Interviewer: The target is a DUF6998 domain-containing protein from Enterobacteriaceae, with this sequence: MSAREAYRQYREAVTACKGIFARGGNVTGDYGEHLVKQLYGGELLPNSHKSADVRLGDGTLLQVKTRVNKTQLGGIRSWDFDYLIGIQLNDDAEVMLAVRVPGDDANLLI

The starting minibinder is: SSSELEGLMAKDKNGNPLNIFFLDVEAISKMSIEERMKLMELVIEYLKEKFGEEDVTEEMLERLKKLFFGKELQQ

Modelled complex:
């Protein structure tokens, strides 16, 4: 496969993701946040929000961190959230493992 | 042993089980070390059976150890 063909396929996939779950951030992160909203409900917070990715109906704030295999996670700007939700995906986008960690302990377990 | 794993199975908003283990670190921290060892072994066995041994990497095993024993490893 040529580099041009690979790039075209990548752009087609980006468009498909935007039609379903992607919001202009990191696609893996947007997917993990989409999964968390499916599991817990609530509202997705804007990417500019310092401390959280999801707010639940009762006001609970969730930070979501998603990995594909050994991919390093992004940094956390603010630790003012109630729980971290960590999601481990495989190459088939299956959730191998999901964890809930209290915010006070999240820095120690990432 | 299947009832122990069922308590960790994620559910959708209608209560239907998903094929996803959702580990609650707060709940795990209240368990004895022996109970944590047994549960971690069950989780590892399940992951190997469902996803294959090659997908349960050393990095994933280290992460599981931190999730199950993280406070004890903070020295």
């Amino acid at each position: 496969m040529s580099a041009r063909e690979a790039y075209r396929q990548y752009r087609e996939a980006v468009t498909a993701c935007k039609g379903i779950f992607a919001r202009g951030g990191n696609v893996t992160g947007d997917y993990g946040e989409h999964l968390v909203k499916q599991l817990y409900g609530g509202e997705l917070l804007p990417n500019s929000h310092k401390s959280a990715d999801v707010r639940l109906g009762d006001g609970t704030l969730l930070q979501v961190k998603t990995r594909v295999n050994k991919t390093q996670l992004g940094g956390i700007r603010s630790w003012d959230f109630d729980y971290l939700i960590g999601i481990q995906l495989n190459d088939d986008a299956e959730v191998m493992l999901a964890v809930r960690v209290p915010g006070d302990d999240a820095n120690l377990l990432i | 042993s299947s009832s122990e794993l069922e308590g960790l199975m994620a559910k959708d908003k209608n209560g239907n089980p998903l094929n996803i283990f959702f580990l609650d670190v707060e709940a795990i921290s209240k368990m004895s070390i022996e109970e944590r060892m047994k549960l971690m072994e069950l989780v590892i066995e399940y992951l190997k059976e469902k996803f294959g041994e090659e997908d349960v990497t050393e990095e994933m095993l280290e992460r599981l150890k931190k999730l199950f024993f993280g406070k004890e490893l903070q020295q």

Designer: Every structure and effect described here comes from a computational prediction, not a measurement.

Interviewer: How does the binder edit R63→E compare with the starting design, our baseline?

Designer: It is predicted to match the baseline, so R63 stays. In the binder's fourth helix, R63 sits near the target's R67, positive beside positive. Glutamate turns that pairing into a salt bridge, while binder F22 loses contact with target I85. The better charge match brings no evident gain.

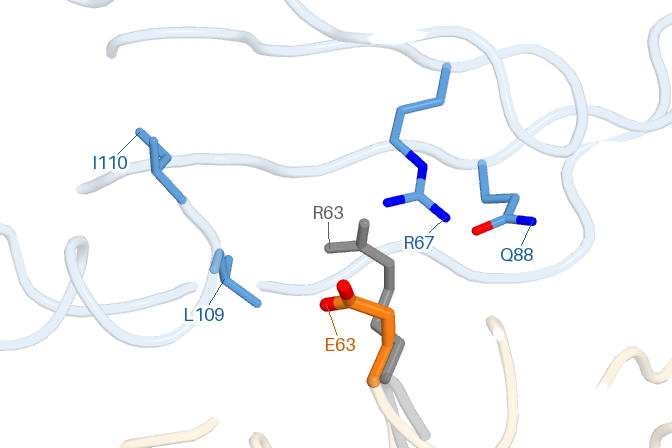
R63→E near target R67 and Q88, with the old side chain gray, the new one orange and target residues blue. Only one of the repeated predictions is pictured each time, with dashes for its possible hydrogen bonds; a bond that most other predictions lack is treated as absent in the text.

Interviewer: In what direction, if any, does L67→I move binding?

Designer: Upward, in the prediction, and this becomes the baseline. The binder's leucine, also in the fourth helix, rests against target V99. Isoleucine keeps that contact and adds target L109, so its branching closer to the backbone may suit this hydrophobic patch. Binder E26 also gains a hydrogen bond to target Y83, which could contribute.

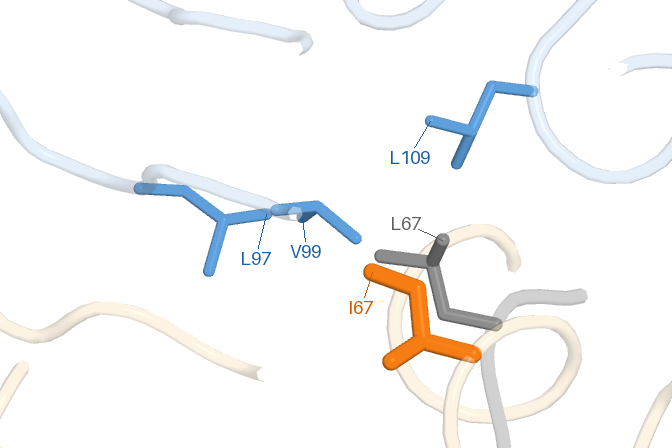
L67→I beside target L97, V99 and L109.

Interviewer: Does M60→S make this a weaker binder?

Designer: Yes, it is predicted to be weaker, and M60 stays. The methionine reaches from the fourth helix to target M96. Serine trades that packing for a hydrogen bond to target Q88, and binder F22 loses target I85. A small polar group probably cannot make up for the missing hydrophobic bulk.

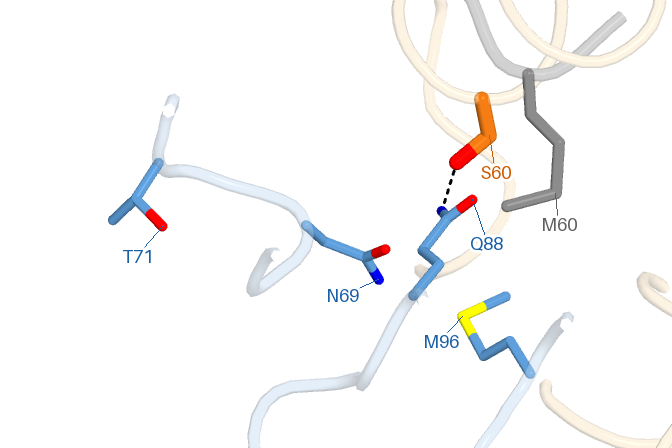
M60→S with target T71, Q88 and M96.

Interviewer: How does D24→V fare against the baseline?

Designer: It is expected to underperform by a wide margin, so it is dropped. D24, on the binder's strand, forms a salt bridge with target R100. Valine has no charge to offer that arginine, and the variant cannot be placed reliably on the target. The salt bridge may be an anchor.

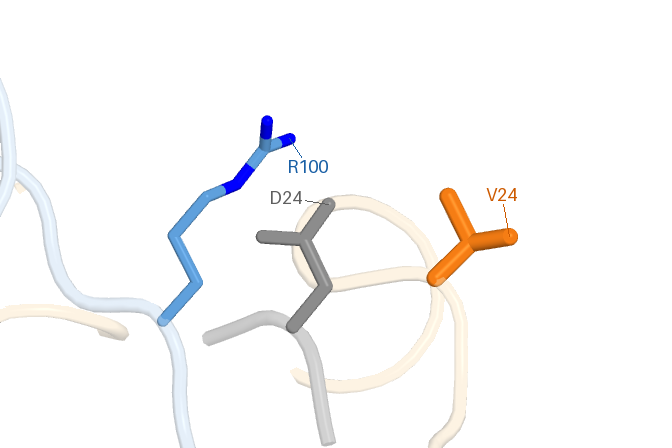
D24→V near target R100, with the variant laid onto the earlier design's pose.

Interviewer: Which way, if either, does M60→I shift binding?

Designer: Neither way: predicted binding stays put, as does the baseline. Isoleucine leans on target Q88, whereas methionine touches target M96. Taken with the serine result, this suggests that a sizeable nonpolar side chain matters more here than that particular contact.

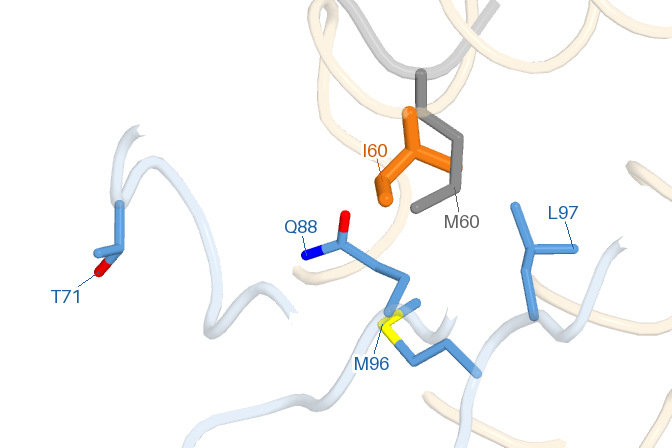
M60→I among target T71, Q88, M96 and L97.

Interviewer: Is the binder weaker with E26→N?

Designer: Yes, weaker as modelled, so E26 remains. This glutamate in the second helix lies against target P102 and hydrogen bonds to target Y83. Asparagine keeps the proline contact but loses the hydrogen bond, plausibly because it is shorter and, being neutral, a poorer acceptor for the tyrosine hydroxyl.

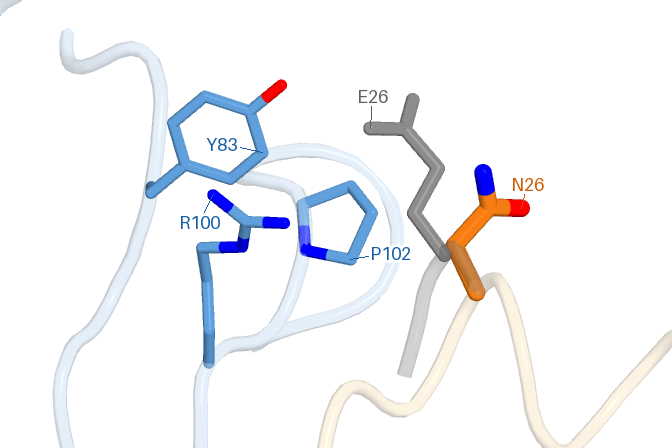
E26→N beside target Y83, R100 and P102.

Interviewer: Evaluate D24→W against the baseline.

Designer: It is predicted to do far worse and is not kept. Tryptophan replaces the aspartate that pairs with target R100, and no dependable binding arrangement emerges. An aromatic ring can stack against arginine, but here that apparently cannot stand in for a small, negatively charged partner.

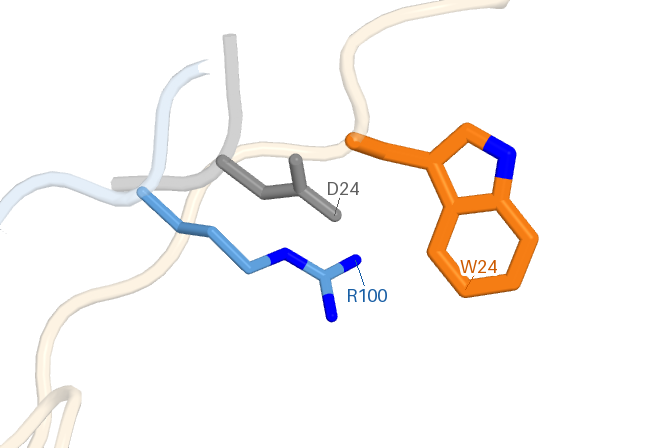
D24→W near target R100, with the variant superimposed on the earlier design's pose.

Interviewer: Does R63→K move binding up or down?

Designer: Computed binding stays level, and arginine is retained. In the current baseline, binder R63 hydrogen bonds to target Q88. Lysine does the same and also lies against target T71 and L97. With arginine, glutamate and lysine all faring alike, this position seems tolerant of either charge.

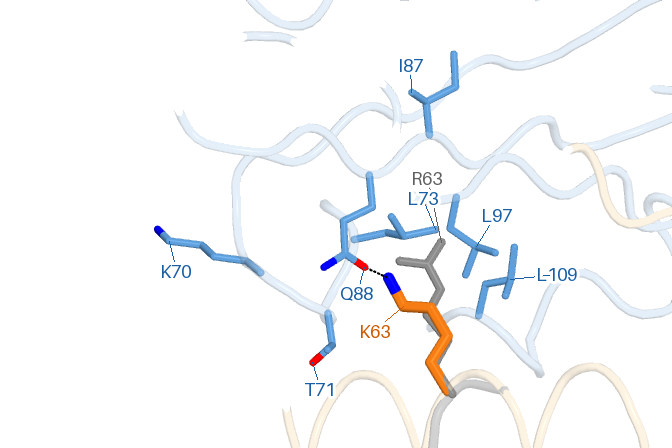
R63→K with target T71, Q88 and L97 among its neighbours.

Interviewer: Would Q74→T weaken the binder?

Designer: It is predicted to be no weaker, just equivalent, so the baseline stands. Q74, near the end of the binder's fourth helix, only grazes target L108, and threonine makes no lasting contact. There seems to be little to lose.

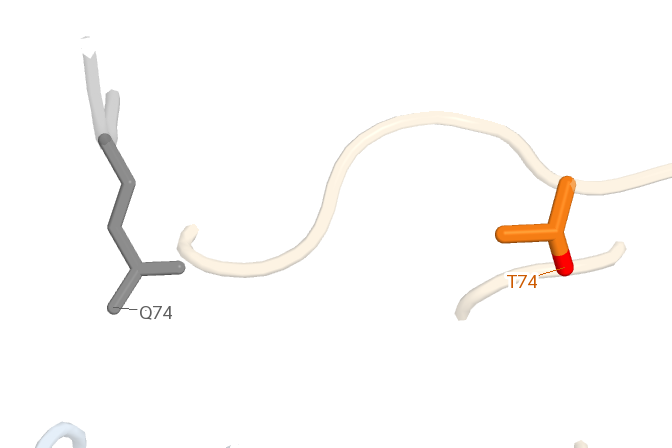
Q74→T, with the old binder laid onto the new pose.

Interviewer: How does F22→L measure up in this round?

Designer: It is expected to match the baseline, and F22 stays. From the binder's strand, phenylalanine touches target Y40, I85, A98, V99 and R100. The smaller leucine gives up I85 and R100 but holds the rest. That remaining nonpolar packing appears sufficient without an aromatic ring.

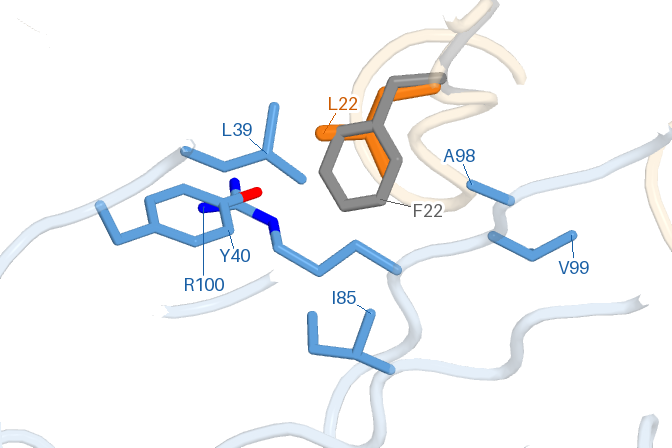
F22→L among target Y40, I85, A98, V99 and R100.

Interviewer: And in what direction does F22→W take binding?

Designer: In no direction, according to the prediction, so the baseline is unchanged. Compared with phenylalanine, tryptophan loses target V99, reaches target L39 and adds a hydrogen bond to target Y40. The site seems to have room for a larger ring without rewarding it.

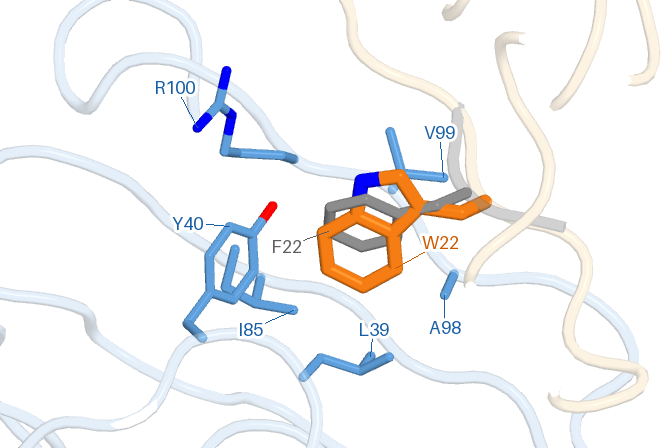
F22→W among target L39, Y40, I85, A98, V99 and R100.

Interviewer: Can you tell me whether F51→M weakens binding?

Designer: Yes, predicted binding is much weaker, and F51 stays. This phenylalanine in the third helix presses against target E94 and M96. With methionine, the binder's position on the target becomes uncertain. Both side chains are hydrophobic, so the broad, rigid shape of the ring may be what counts.

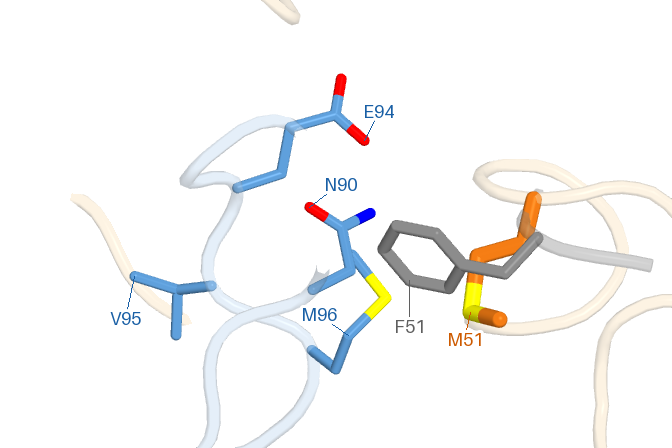
F51→M near target N90, E94, V95 and M96.

Interviewer: How does F21→L perform relative to the baseline?

Designer: It is predicted to outperform it, and the new baseline carries L21 along with I67. In the loop just before the binder's strand, F21 only brushes target L97 and A98. Leucine settles against L97 and makes a backbone hydrogen bond with A98, perhaps because a smaller side chain lets the chains draw together. Elsewhere, binder D55 gains contact with target M96, binder F22 loses target I85 and V99, and binder E26 loses its hydrogen bond to target Y83, so the effect may not be purely local.

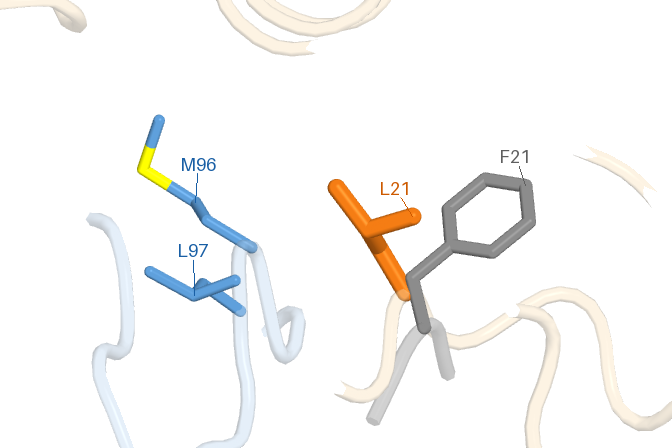
F21→L beside target M96 and L97.

Interviewer: Where, if anywhere, does Q74→S move binding?

Designer: Nowhere: modelled binding holds steady, and Q74 stays. The glutamine now rests on target L108, while serine has no consistent partner. As with threonine, losing that contact seems to cost nothing appreciable.

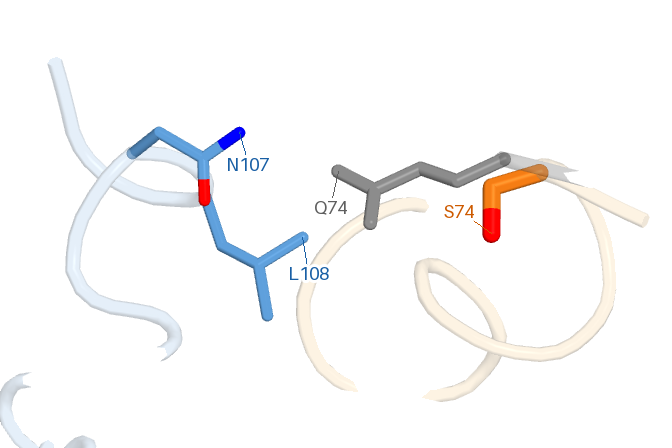
Q74→S near target N107 and L108.

Interviewer: Does F51→Q give a weaker binder?

Designer: Yes, weaker by prediction, so it is set aside. Glutamine keeps the ring's contact with target M96 and hydrogen bonds to target N90, but loses target E94. Binder L23 also parts from target V99, and binder M60 from target Q88 and M96. The setback is smaller than with methionine, possibly thanks to the hydrogen bond, but neither replaces the ring.

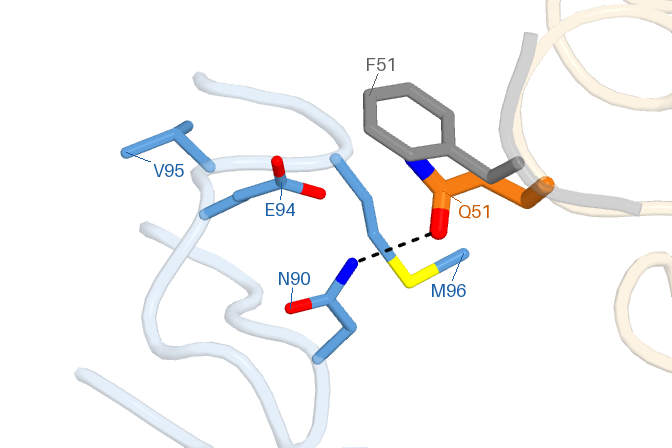
F51→Q with target N90, E94, V95 and M96.

Interviewer: Evaluate F22→L against the baseline that now contains L21.

Designer: Here it is predicted to come out ahead, and it joins the baseline. Binder F22 now touches only target A98, whereas leucine reaches both A98 and V99. Binder K13 also gains contact with target G41, while binder R63 loses a hydrogen bond to the backbone of target L109. The same edit is neutral next to F21, so the neighbouring leucine probably changes which shape fits best.

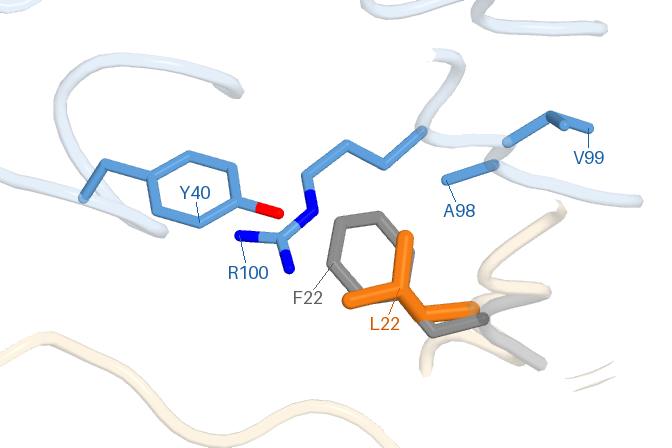
F22→L beside target Y40, A98, V99 and R100.

Interviewer: Which way does K71→L push binding, if at all?

Designer: It is expected to stay put, and K71 is retained. This lysine in the fourth helix lies against target D105 and forms a salt bridge with it. Leucine still touches D105 and adds target L108, while binder K13 loses target G41. The new hydrophobic contact may offset the lost charge pair.

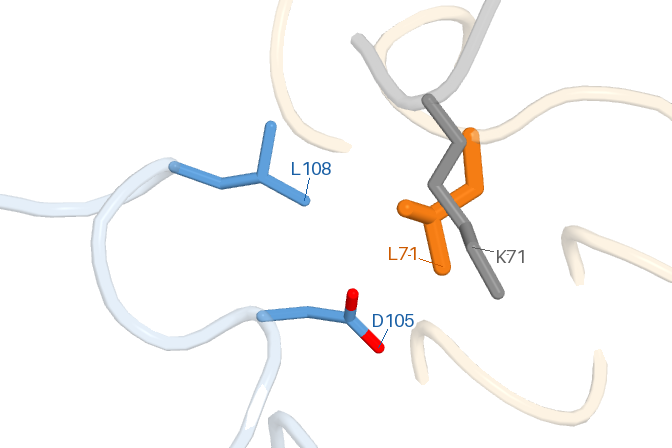
K71→L with target D105 and L108.

Interviewer: Is binding weaker with D24→L?

Designer: Yes, far weaker in the prediction, so aspartate stays. Leucine branches at the same carbon as aspartate but cannot form its salt bridge with target R100, and the variant has no trustworthy bound position. A similar outline is apparently not enough.

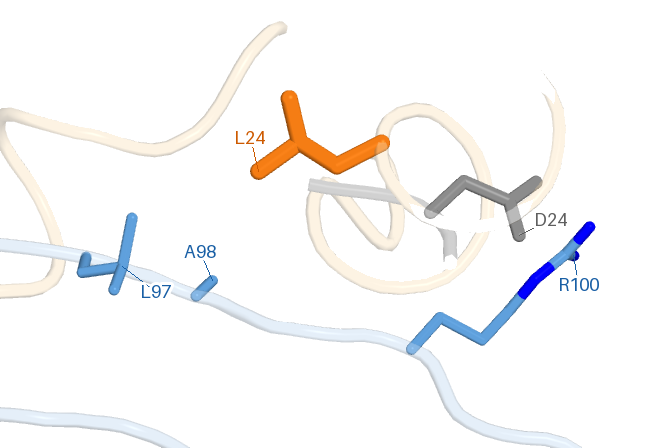
D24→L near target L97, A98 and R100, with the variant laid onto the earlier design's pose.

Interviewer: How does D24→A compare with the baseline?

Designer: It is predicted to fall far short, and the baseline holds. Alanine also removes the pairing with target R100 and leaves the binding arrangement unresolved. Crowding can hardly explain this for so small a residue, so loss of the carboxylate is the likeliest cause shared with valine, tryptophan and leucine.

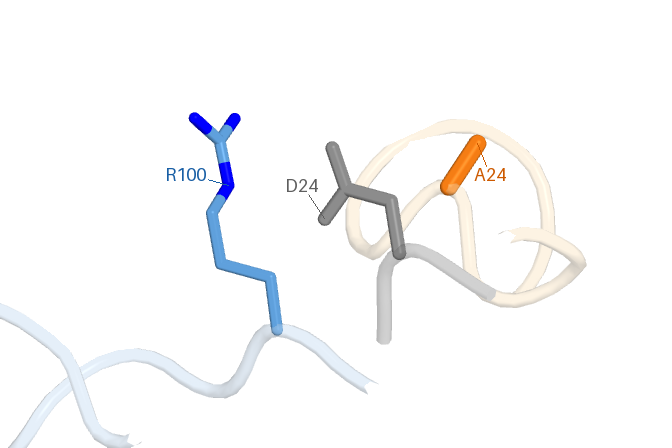
D24→A near target R100, with the variant superimposed on the earlier design's pose.

Interviewer: Which design is best overall?

Designer: The one carrying L67→I, F21→L and F22→L. It is predicted to bind far better than the start, with a confidently modelled interface. Its sequence is: SSSELEGLMAKDKNGNPLNILLLDVEAISKMSIEERMKLMELVIEYLKEKFGEEDVTEEMLERLKKIFFGKELQQ

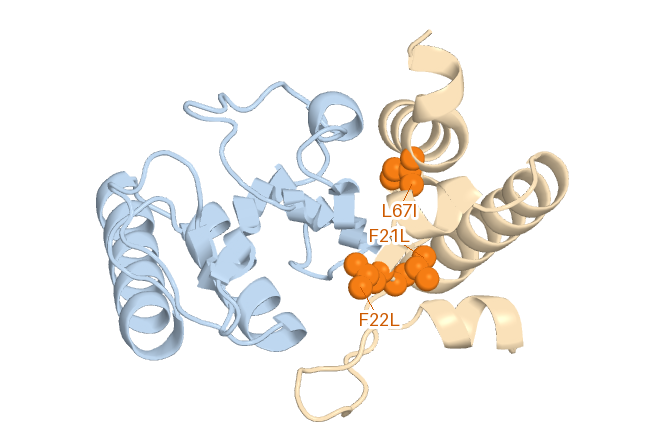
The whole final complex, with the target pale blue, the binder pale orange and side chains that differ from the start as orange spheres.

Interviewer: What does this target want from a binder?

Designer: The predictions favor a segment, binder positions 21 to 25, that makes backbone hydrogen bonds with target A98 and R100 and lays nonpolar side chains against target L97, V99 and V101. Leucine is preferred to phenylalanine at binder position 21, and at 22 once L21 is present. Aspartate at 24, paired with target R100, appears essential: every uncharged replacement tried is far worse.

Around that segment, they favor the ring of binder F51 against target E94 and M96, methionine or isoleucine at binder position 60, and isoleucine at 67 against target V99 and L109. Glutamate beats asparagine at binder position 26, beside target P102, although its hydrogen bond to target Y83 is absent from the final design. Binder positions 63, 71 and 74 tolerate the edits tried. What the predictions discourage is removing the charge at 24, replacing the ring at 51, or putting a small polar residue at 60.